Researcher: The target is a tetratricopeptide repeat protein from Chitinimonas, or possibly one domain of it: MGPWPGAAAVGEPLSSDTIRLLTEIGFAAAGRGLMAEAETIFSGLALLRPEAAFPYIGLAITRLNAGQPDEAVRVLERDGLSRCPGNIEIRVFLGLALRLARRGSESDKILLAVLAEAADHDAARLARALLGSP

The starting design is a 73-residue minibinder: MSDDDDDDDAREGVREFDRFVRENEDAIRRKLKKNPIAAILLLVALLTSALSGRRGGRGRFRFFIDLFERLFR

Computed backbone of the complex, before any changes:
Amino acid sequence: MGPWPGAAAVGEPLSSDTIRLLTEIGFAAAGRGLMAEAETIFSGLALLRPEAAFPYIGLAITRLNAGQPDEAVRVLERDGLSRCPGNIEIRVFLGLALRLARRGSESDKILLAVLAEAADHDAARLARALLGSP
Amino acid sequence: MSDDDDDDDAREGVREFDRFVRENEDAIRRKLKKNPIAAILLLVALLTSALSGRRGGRGRFRFFIDLFERLFR
């Protein structure tokens, strides 16, 4: 959910270089505790690339870094999976966020579904680690 | 209201922002390395201004471009 009225400007191409730079800067902001700035960057990317999963993952990581796992769960469920139904990466990060929100039963359910559907996906490594613990 | 005018302004702002990033990528990356907080804040200000559209957005965008040229040459 972006703060900008330009939702209809979806599809204006940003170059791959601009996307990459913005993503790098968004994660740098999140890592430095600049949470509002990270959120602005990833919300802008979500408006400009609404079918891409990475902006919602970036928003969730921003919330997790801010100690707000319930907010990260909401972003991934409400915005991420609405725009990218079934997306494996979003579901794995949702599982992480749920675990950090102390909602382990919900996390296990989602992560086990990911492994049943896409065990060979790169994101399945994180799902296994979260489920296996050691 | 006049949604077409707002959309055109937002598209122009995004194109200008993209052009700025492409033309200045090396300078931005150098600044991110030397002073990451300043680079982050400037890029956020430029993005925000570009997405705001017609009213204050273009003026603010130009202001932040001028600031970039002054501080990050």

What is the site like?

Modeller: It is mostly helical. Hydrophobic target residues such as Leu21, Leu22, Ile25, Ile41 and Leu48 lie among polar ones, including Asp17, Thr18, Arg32 and Glu37, with a loop from Glu12 to Ser15. All structures here, and all verdicts on whether a substitution helps, hurts or leaves binding alone, are computed rather than measured.

Researcher: What happens with valine 14 to alanine, in the binder's first helix?

Modeller: The starting design has no reliable placement, so the valine has no assignable contacts. The mutant ranks better and becomes the incumbent, the best design so far. Ala14 rests against target Val10 and Pro13. Removing a branched side chain may help the helix form and settle there.

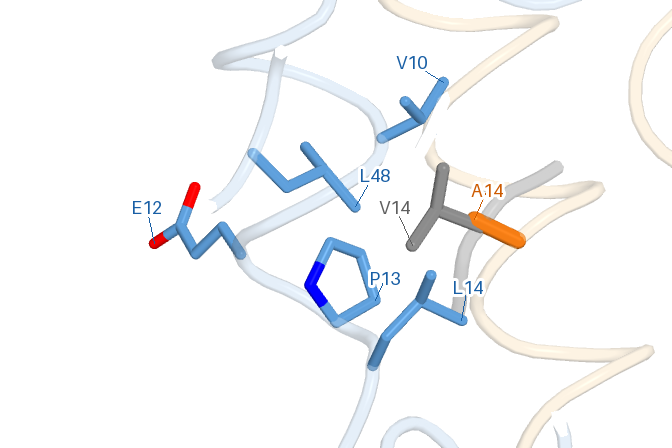
Valine 14 to alanine near target Val10, Pro13 and Leu14, with the old side chain gray, the new one orange and target residues blue. Only one of the repeated predictions is pictured each time, with dashes for its possible hydrogen bonds; the text follows the consensus of the predictions, so the two can differ.

Researcher: What about alanine 14 to tyrosine, leucine 41 to valine and leucine 47 to methionine?

Modeller: Both leucines are in the second helix, Leu41 against target Glu37 and Leu47 against target Trp4. The score is essentially level, so the incumbent stays. Tyr14 adds target Trp4, Leu14 and a hydrogen bond to the Pro5 backbone, while Met47 reaches target Leu22. However, Val41 only grazes Glu37, and binder Arg11 loses its salt bridge to target Glu12. Gains and losses may cancel.

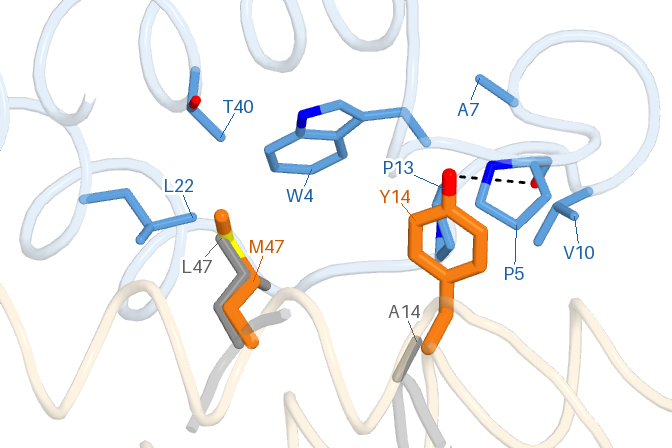
Alanine 14 to tyrosine and leucine 47 to methionine, with target Trp4, Pro5, Pro13 and Leu22.

Researcher: And valine 21 to leucine, arginine 29 to tyrosine and leucine 47 to phenylalanine?

Modeller: Val21 touches target Thr18 and Leu21; Arg29 touches that leucine and pairs with target Glu24. The ranking hardly moves, and nothing is kept. Phe47 extends beyond Trp4 to target Leu22, Ile41, Gly44 and Leu48. Possibly offsetting this, position 21 loses Thr18, and Tyr29 trades the salt bridge for a hydrogen bond and packing.

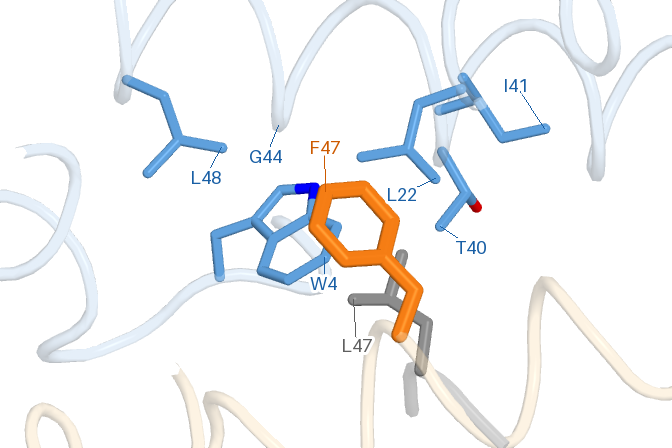
Leucine 47 to phenylalanine among target Trp4, Leu22, Ile41, Gly44 and Leu48.

Researcher: Binder Val44 sits against target Glu37 and Ile41. How does valine 44 to lysine fare?

Modeller: It is disfavored by the calculation, and no dependable pose emerges. Despite the nearby glutamate, a long charged side chain probably fits poorly against the isoleucine.

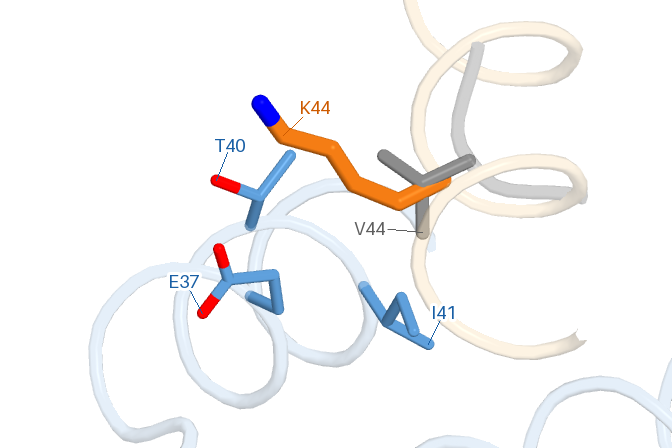
Valine 44 to lysine beside target Glu37, Thr40 and Ile41.

Researcher: Take valine 21 to glutamine, arginine 29 to tyrosine and leucine 51 to glutamate.

Modeller: Besides the contacts of Val21 and Arg29, this involves Leu51, which lies on target Pro3, Trp4 and Val10. The mutant is far inferior by the score, with no trustworthy placement. Tyr29 appears in an earlier neutral mutant, so suspicion falls on the polar replacements for two hydrophobic contacts.

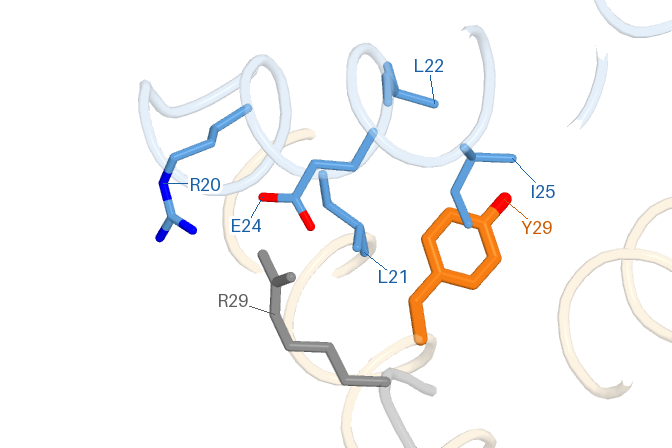
Arginine 29 to tyrosine, overlaid on the earlier pose, near target Arg20, Leu21 and Glu24.

Researcher: Suppose we combine alanine 10 to valine, arginine 11 to histidine, alanine 14 to glycine and arginine 29 to leucine.

Modeller: Ala10 skims target Pro5 and Val10, Arg11 and Ala14 touch target Pro13, and the arginines pair with target Glu12 and Glu24. The combination is predicted to weaken binding greatly, and the pose becomes uncertain. Both salt bridges are forfeited and glycine may loosen the helix, but the effects cannot be separated.

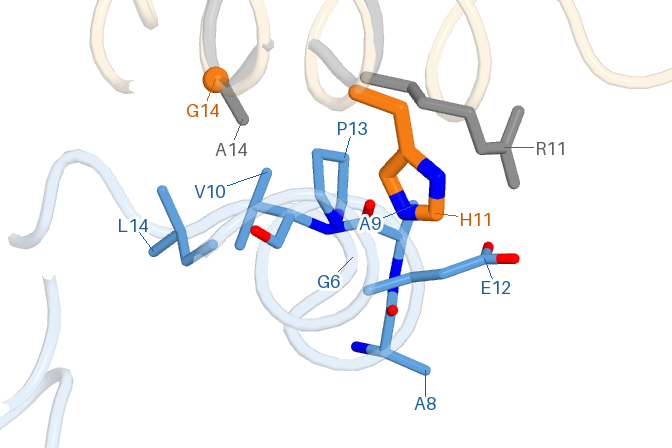
Arginine 11 to histidine and alanine 14 to glycine, overlaid on the earlier pose, near target Val10, Glu12 and Pro13.

Researcher: How about arginine 22 to glutamine with leucine 47 to phenylalanine?

Modeller: Arg22 brushes target Ser15 and Thr18, while Leu47 touches target Trp4. The calculation favors this pair, making it the incumbent. Gln22 remains a light contact. Phe47 leaves Trp4 for target Leu22, Ile41, Gly44 and Leu48, and binder Ala14 and Leu51 also reach Leu48. The ring plausibly suits this hydrophobic patch, although its earlier appearance in a neutral mutant means it cannot take sole credit.

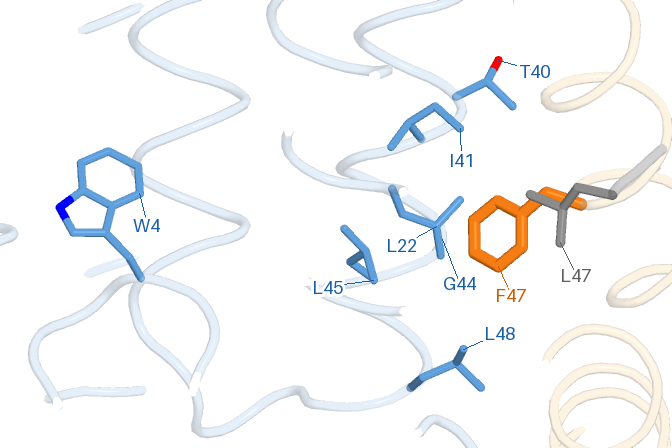
Leucine 47 to phenylalanine with target Leu22, Ile41, Gly44, Leu45 and Leu48.

Researcher: What does glycine 59 to glutamate do, in the third helix?

Modeller: The glycine has no lasting contact with the target. The mutant ranks about equally and is set aside. Glutamate makes no stable contact either, which probably explains the indifference.

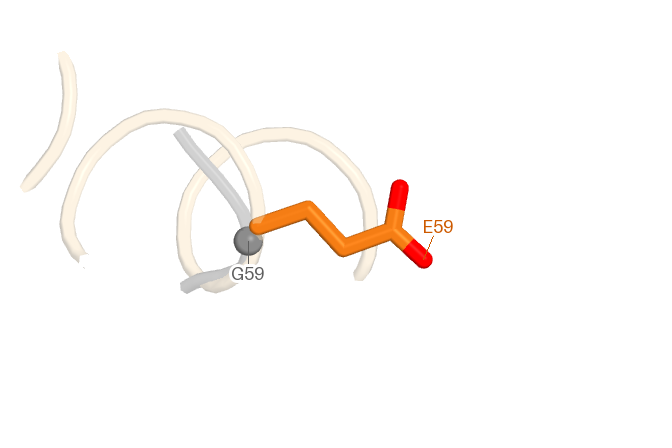
Glycine 59 to glutamate, with no target residue close enough to draw.

Researcher: And glutamate 25 to methionine?

Modeller: Glu25, in the first helix, lies close to the target's similarly charged Asp17. The substitution is predicted to strengthen binding and is carried forward. Met25 packs against target Asp17 and Leu21, probably replacing repulsion with useful nonpolar contact.

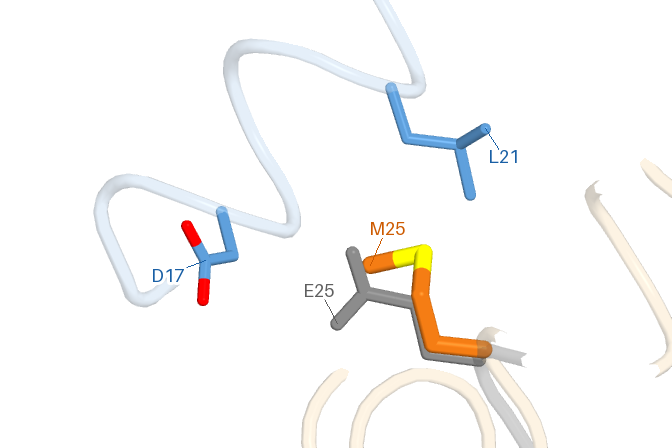
Glutamate 25 to methionine beside target Asp17 and Leu21.

Researcher: Consider alanine 27 to threonine, isoleucine 37 to arginine and phenylalanine 63 to arginine.

Modeller: Only Ile37 meets the target, glancing off Arg32. This mutant is superior by the score, and all three substitutions stay. Arg37 lies against target Leu34, presumably using its hydrocarbon stem, while the other two remain out of contact. That modest change does not establish where the gain comes from.

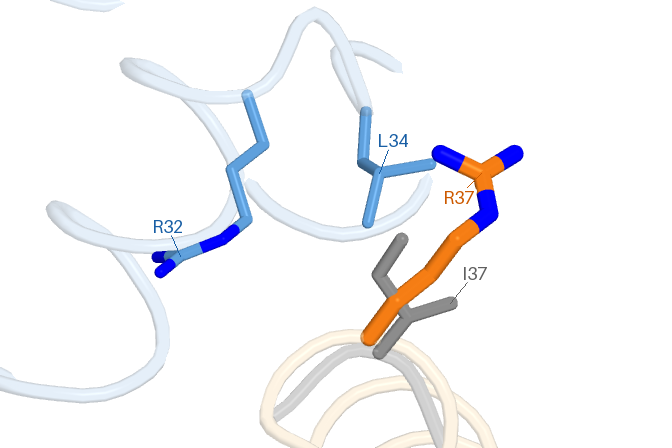
Isoleucine 37 to arginine near target Arg32 and Leu34.

Researcher: What of valine 44 to alanine with phenylalanine 64 to alanine?

Modeller: Val44 now touches target Glu37, Thr40 and Ile41; Phe64 has no steady partner. The calculation shows no real preference, so the incumbent stands. Ala44 keeps Glu37 and Ile41, and binder Ile40 shifts from target Ile25 to Leu34. A small nonpolar side chain seems sufficient at 44.

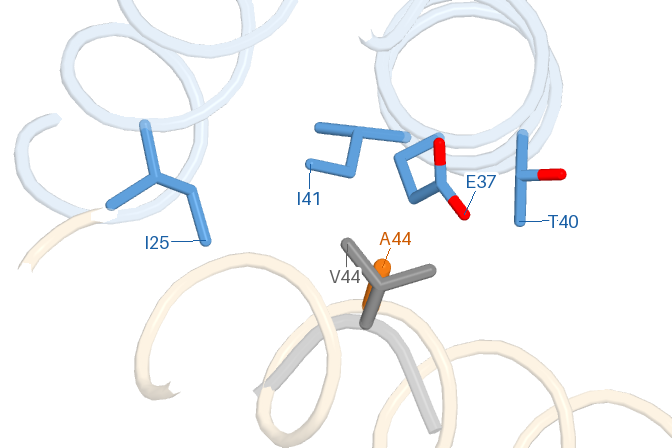
Valine 44 to alanine with target Ile25, Glu37, Thr40 and Ile41.

Researcher: Now alanine 14 to glycine, phenylalanine 17 to arginine, glutamine 22 to phenylalanine and valine 44 to glutamate?

Modeller: On the target, Ala14 touches Pro13, Leu14 and Leu48, Phe17 touches Thr18 and Leu22, Gln22 hydrogen-bonds to Ser15, and Val44 adjoins Glu37. The mutant ranks far worse and cannot be placed reliably. Charges replace two nonpolar contacts, with Glu44 potentially repelling Glu37, but any of the substitutions could contribute.

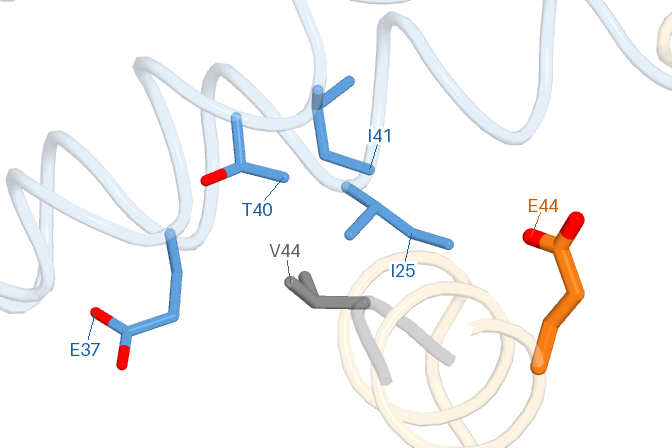
Valine 44 to glutamate, overlaid on the earlier pose, near target Glu37, Thr40 and Ile41.

Researcher: What about phenylalanine 17 to histidine alone, where the ring meets target Thr18 and Leu22?

Modeller: That is strongly disfavored. His17 retains Leu22 but loses Thr18, and binder Leu32 comes away from target Ile25. The smaller, more polar ring apparently covers this surface poorly.

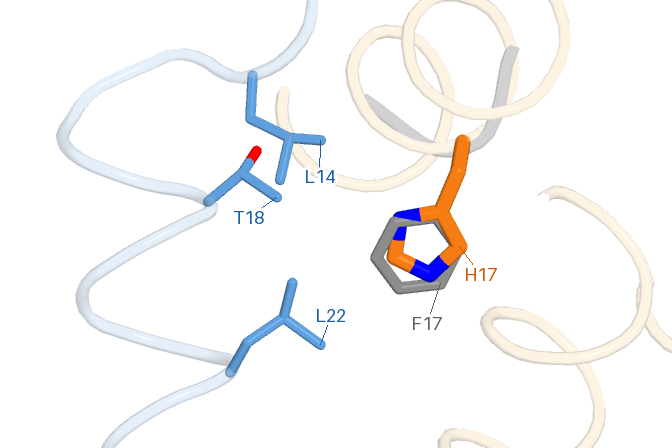
Phenylalanine 17 to histidine beside target Leu14, Thr18 and Leu22.

Researcher: And its neighbour, aspartate 18 to tyrosine?

Modeller: Asp18 nestles against target Leu14 and Ser15, hydrogen-bonding to the Ser15 backbone and to the Ser15 and Thr18 side chains. Predicted binding weakens sharply, and no convincing pose remains. A bulky ring probably cannot reproduce the compact carboxylate's hydrogen bonds.

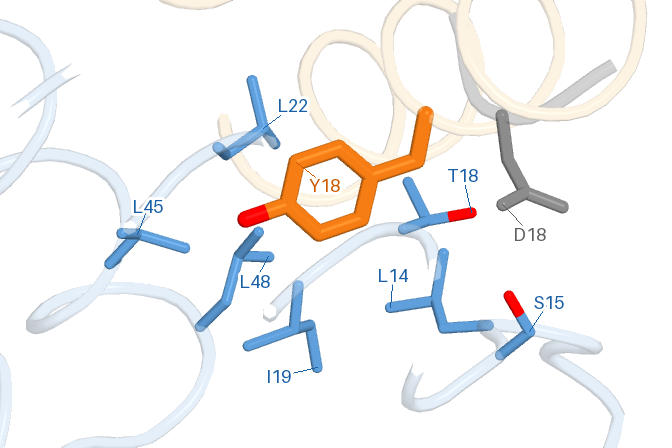
Aspartate 18 to tyrosine near target Leu14, Ser15 and Thr18.

Researcher: How do alanine 10 to isoleucine, aspartate 26 to proline, leucine 41 to alanine and valine 44 to alanine fare together?

Modeller: Ala10 grazes target Leu47 and Leu48, Asp26 has no steady contact, and Leu41 and Val44 share target Glu37. The score is much the same, so none is adopted. Ile10 packs against target Leu47, and binder Arg37 hydrogen-bonds to the target's Arg32 backbone. Ala41 nearly leaves Glu37 and Ala44 loses target Thr40, perhaps balancing those gains.

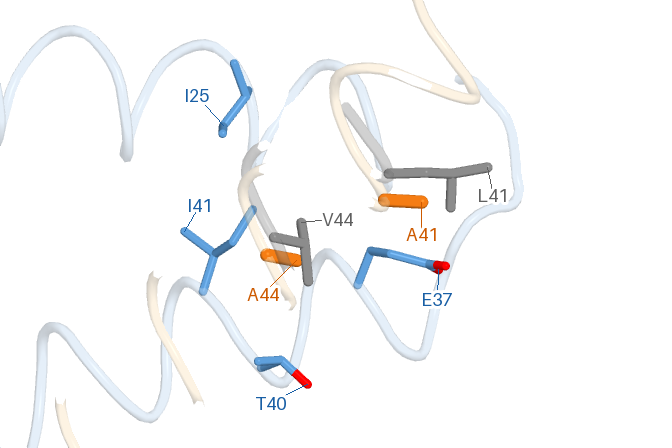
Valine 44 to alanine and leucine 41 to alanine near target Glu37, Thr40 and Ile41.

Researcher: What about aspartate 8 to arginine, leucine 41 to alanine and arginine 55 to proline?

Modeller: Only Leu41 has a steady partner, target Glu37; Asp8 is in the first helix and Arg55 in a loop. The result is inferior by the score. None of the new residues holds a contact. Since Ala41 is tolerated in the previous mutant, the contacts do not fully explain the drop.

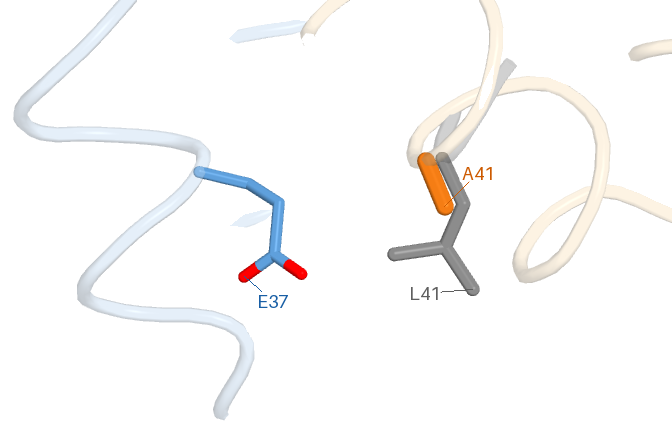
Leucine 41 to alanine beside target Glu37.

Researcher: And leucine 41 to lysine, next to that same target glutamate?

Modeller: Predicted binding is about unchanged, and the leucine stays. Lys41 keeps the packing and adds a salt bridge to Glu37. The cost of stripping water from both charges may cancel their attraction.

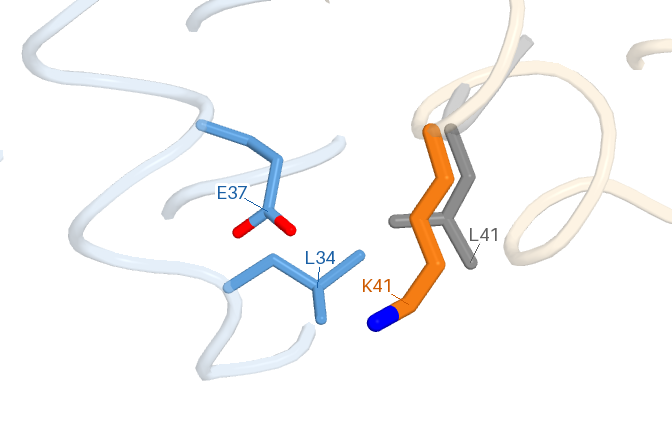
Leucine 41 to lysine with target Leu34 and Glu37.

Researcher: Take aspartate 26 to proline, alanine 39 to leucine, valine 44 to alanine and threonine 48 to alanine.

Modeller: Asp26 and Ala39 lack steady contacts, Val44 meets target Glu37, Thr40 and Ile41, and Thr48 skims Thr40. This mutant ranks better and replaces the incumbent. Ala44 gives up Thr40, the other three change little in contact, and binder Phe47 gains target Leu14 and Leu45. Smaller neighbours may let the ring settle deeper, though Ala44 also appears in neutral mutants and no substitution is isolated.

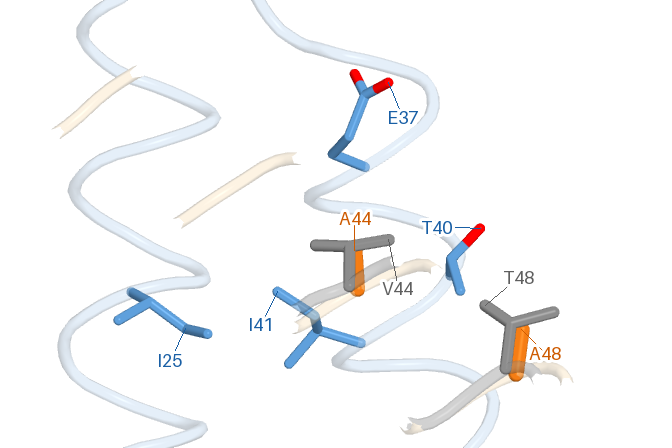
Valine 44 to alanine and threonine 48 to alanine near target Glu37, Thr40 and Ile41.

Researcher: And arginine 15 to alanine, proline 36 to valine, leucine 41 to isoleucine and leucine 51 to histidine?

Modeller: Their target partners are Pro13, Arg32, Glu37, and Gly44 with Leu48, respectively. The calculation heavily disfavors this mutant. The first three keep their partners, with Ile41 adding target Leu34, but His51 loses Leu48 and binder Gln22 loses a hydrogen bond to target Thr18. A polar residue at 51 is a plausible cause, echoing the Glu51 mutant, though neither tests it alone.

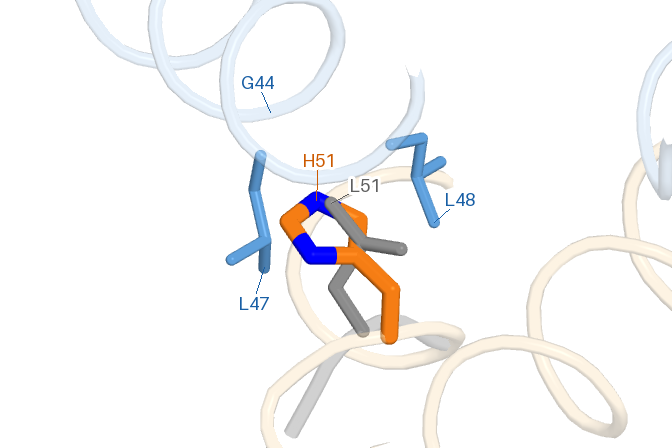
Leucine 51 to histidine beside target Gly44, Leu47 and Leu48.

Researcher: Which design comes out best overall?

Modeller: The one carrying Ala14, Gln22, Met25, Pro26, Thr27, Arg37, Leu39, Ala44, Phe47, Ala48 and Arg63. It ranks far better than the start and has a confidently predicted interface: MSDDDDDDDAREGAREFDRFVQENMPTIRRKLKKNPRALILLLAALFASALSGRRGGRGRFRRFIDLFERLFR

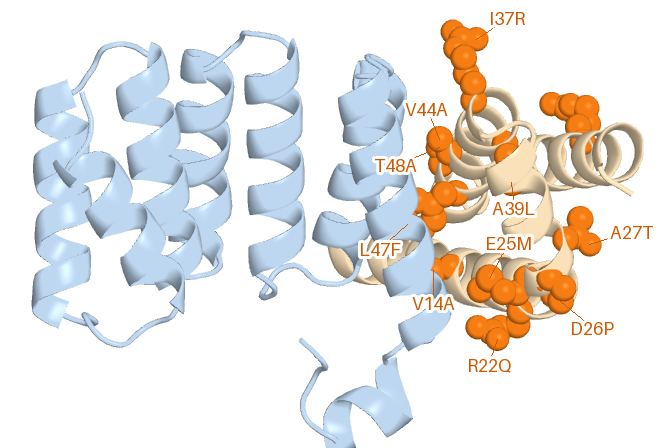
The whole final complex, with the target pale blue, the binder pale orange and side chains that differ from the start as orange spheres.

Researcher: So what does this target want from a binder?

Modeller: The predictions favor hydrophobic packing from the binder's first two helices, together with a compact polar anchor. Binder Phe17 covers target Thr18 and Leu22, Phe47 fills the patch around target Leu14, Leu22, Ile41, Leu45 and Leu48, and Leu51 adjoins it. Binder Asp18 and Gln22 hydrogen-bond to target Ser15 and Thr18. Alanine suits binder positions 14 and 44, methionine suits 25, and 41 tolerates varied side chains.

The calculations argue against histidine at binder position 17, tyrosine at 18, lysine at 44 and an acid facing target Asp17. Less certainly, because these come only in combinations, they discourage glycine at 14, glutamate at 44 and polar residues at 21 or 51.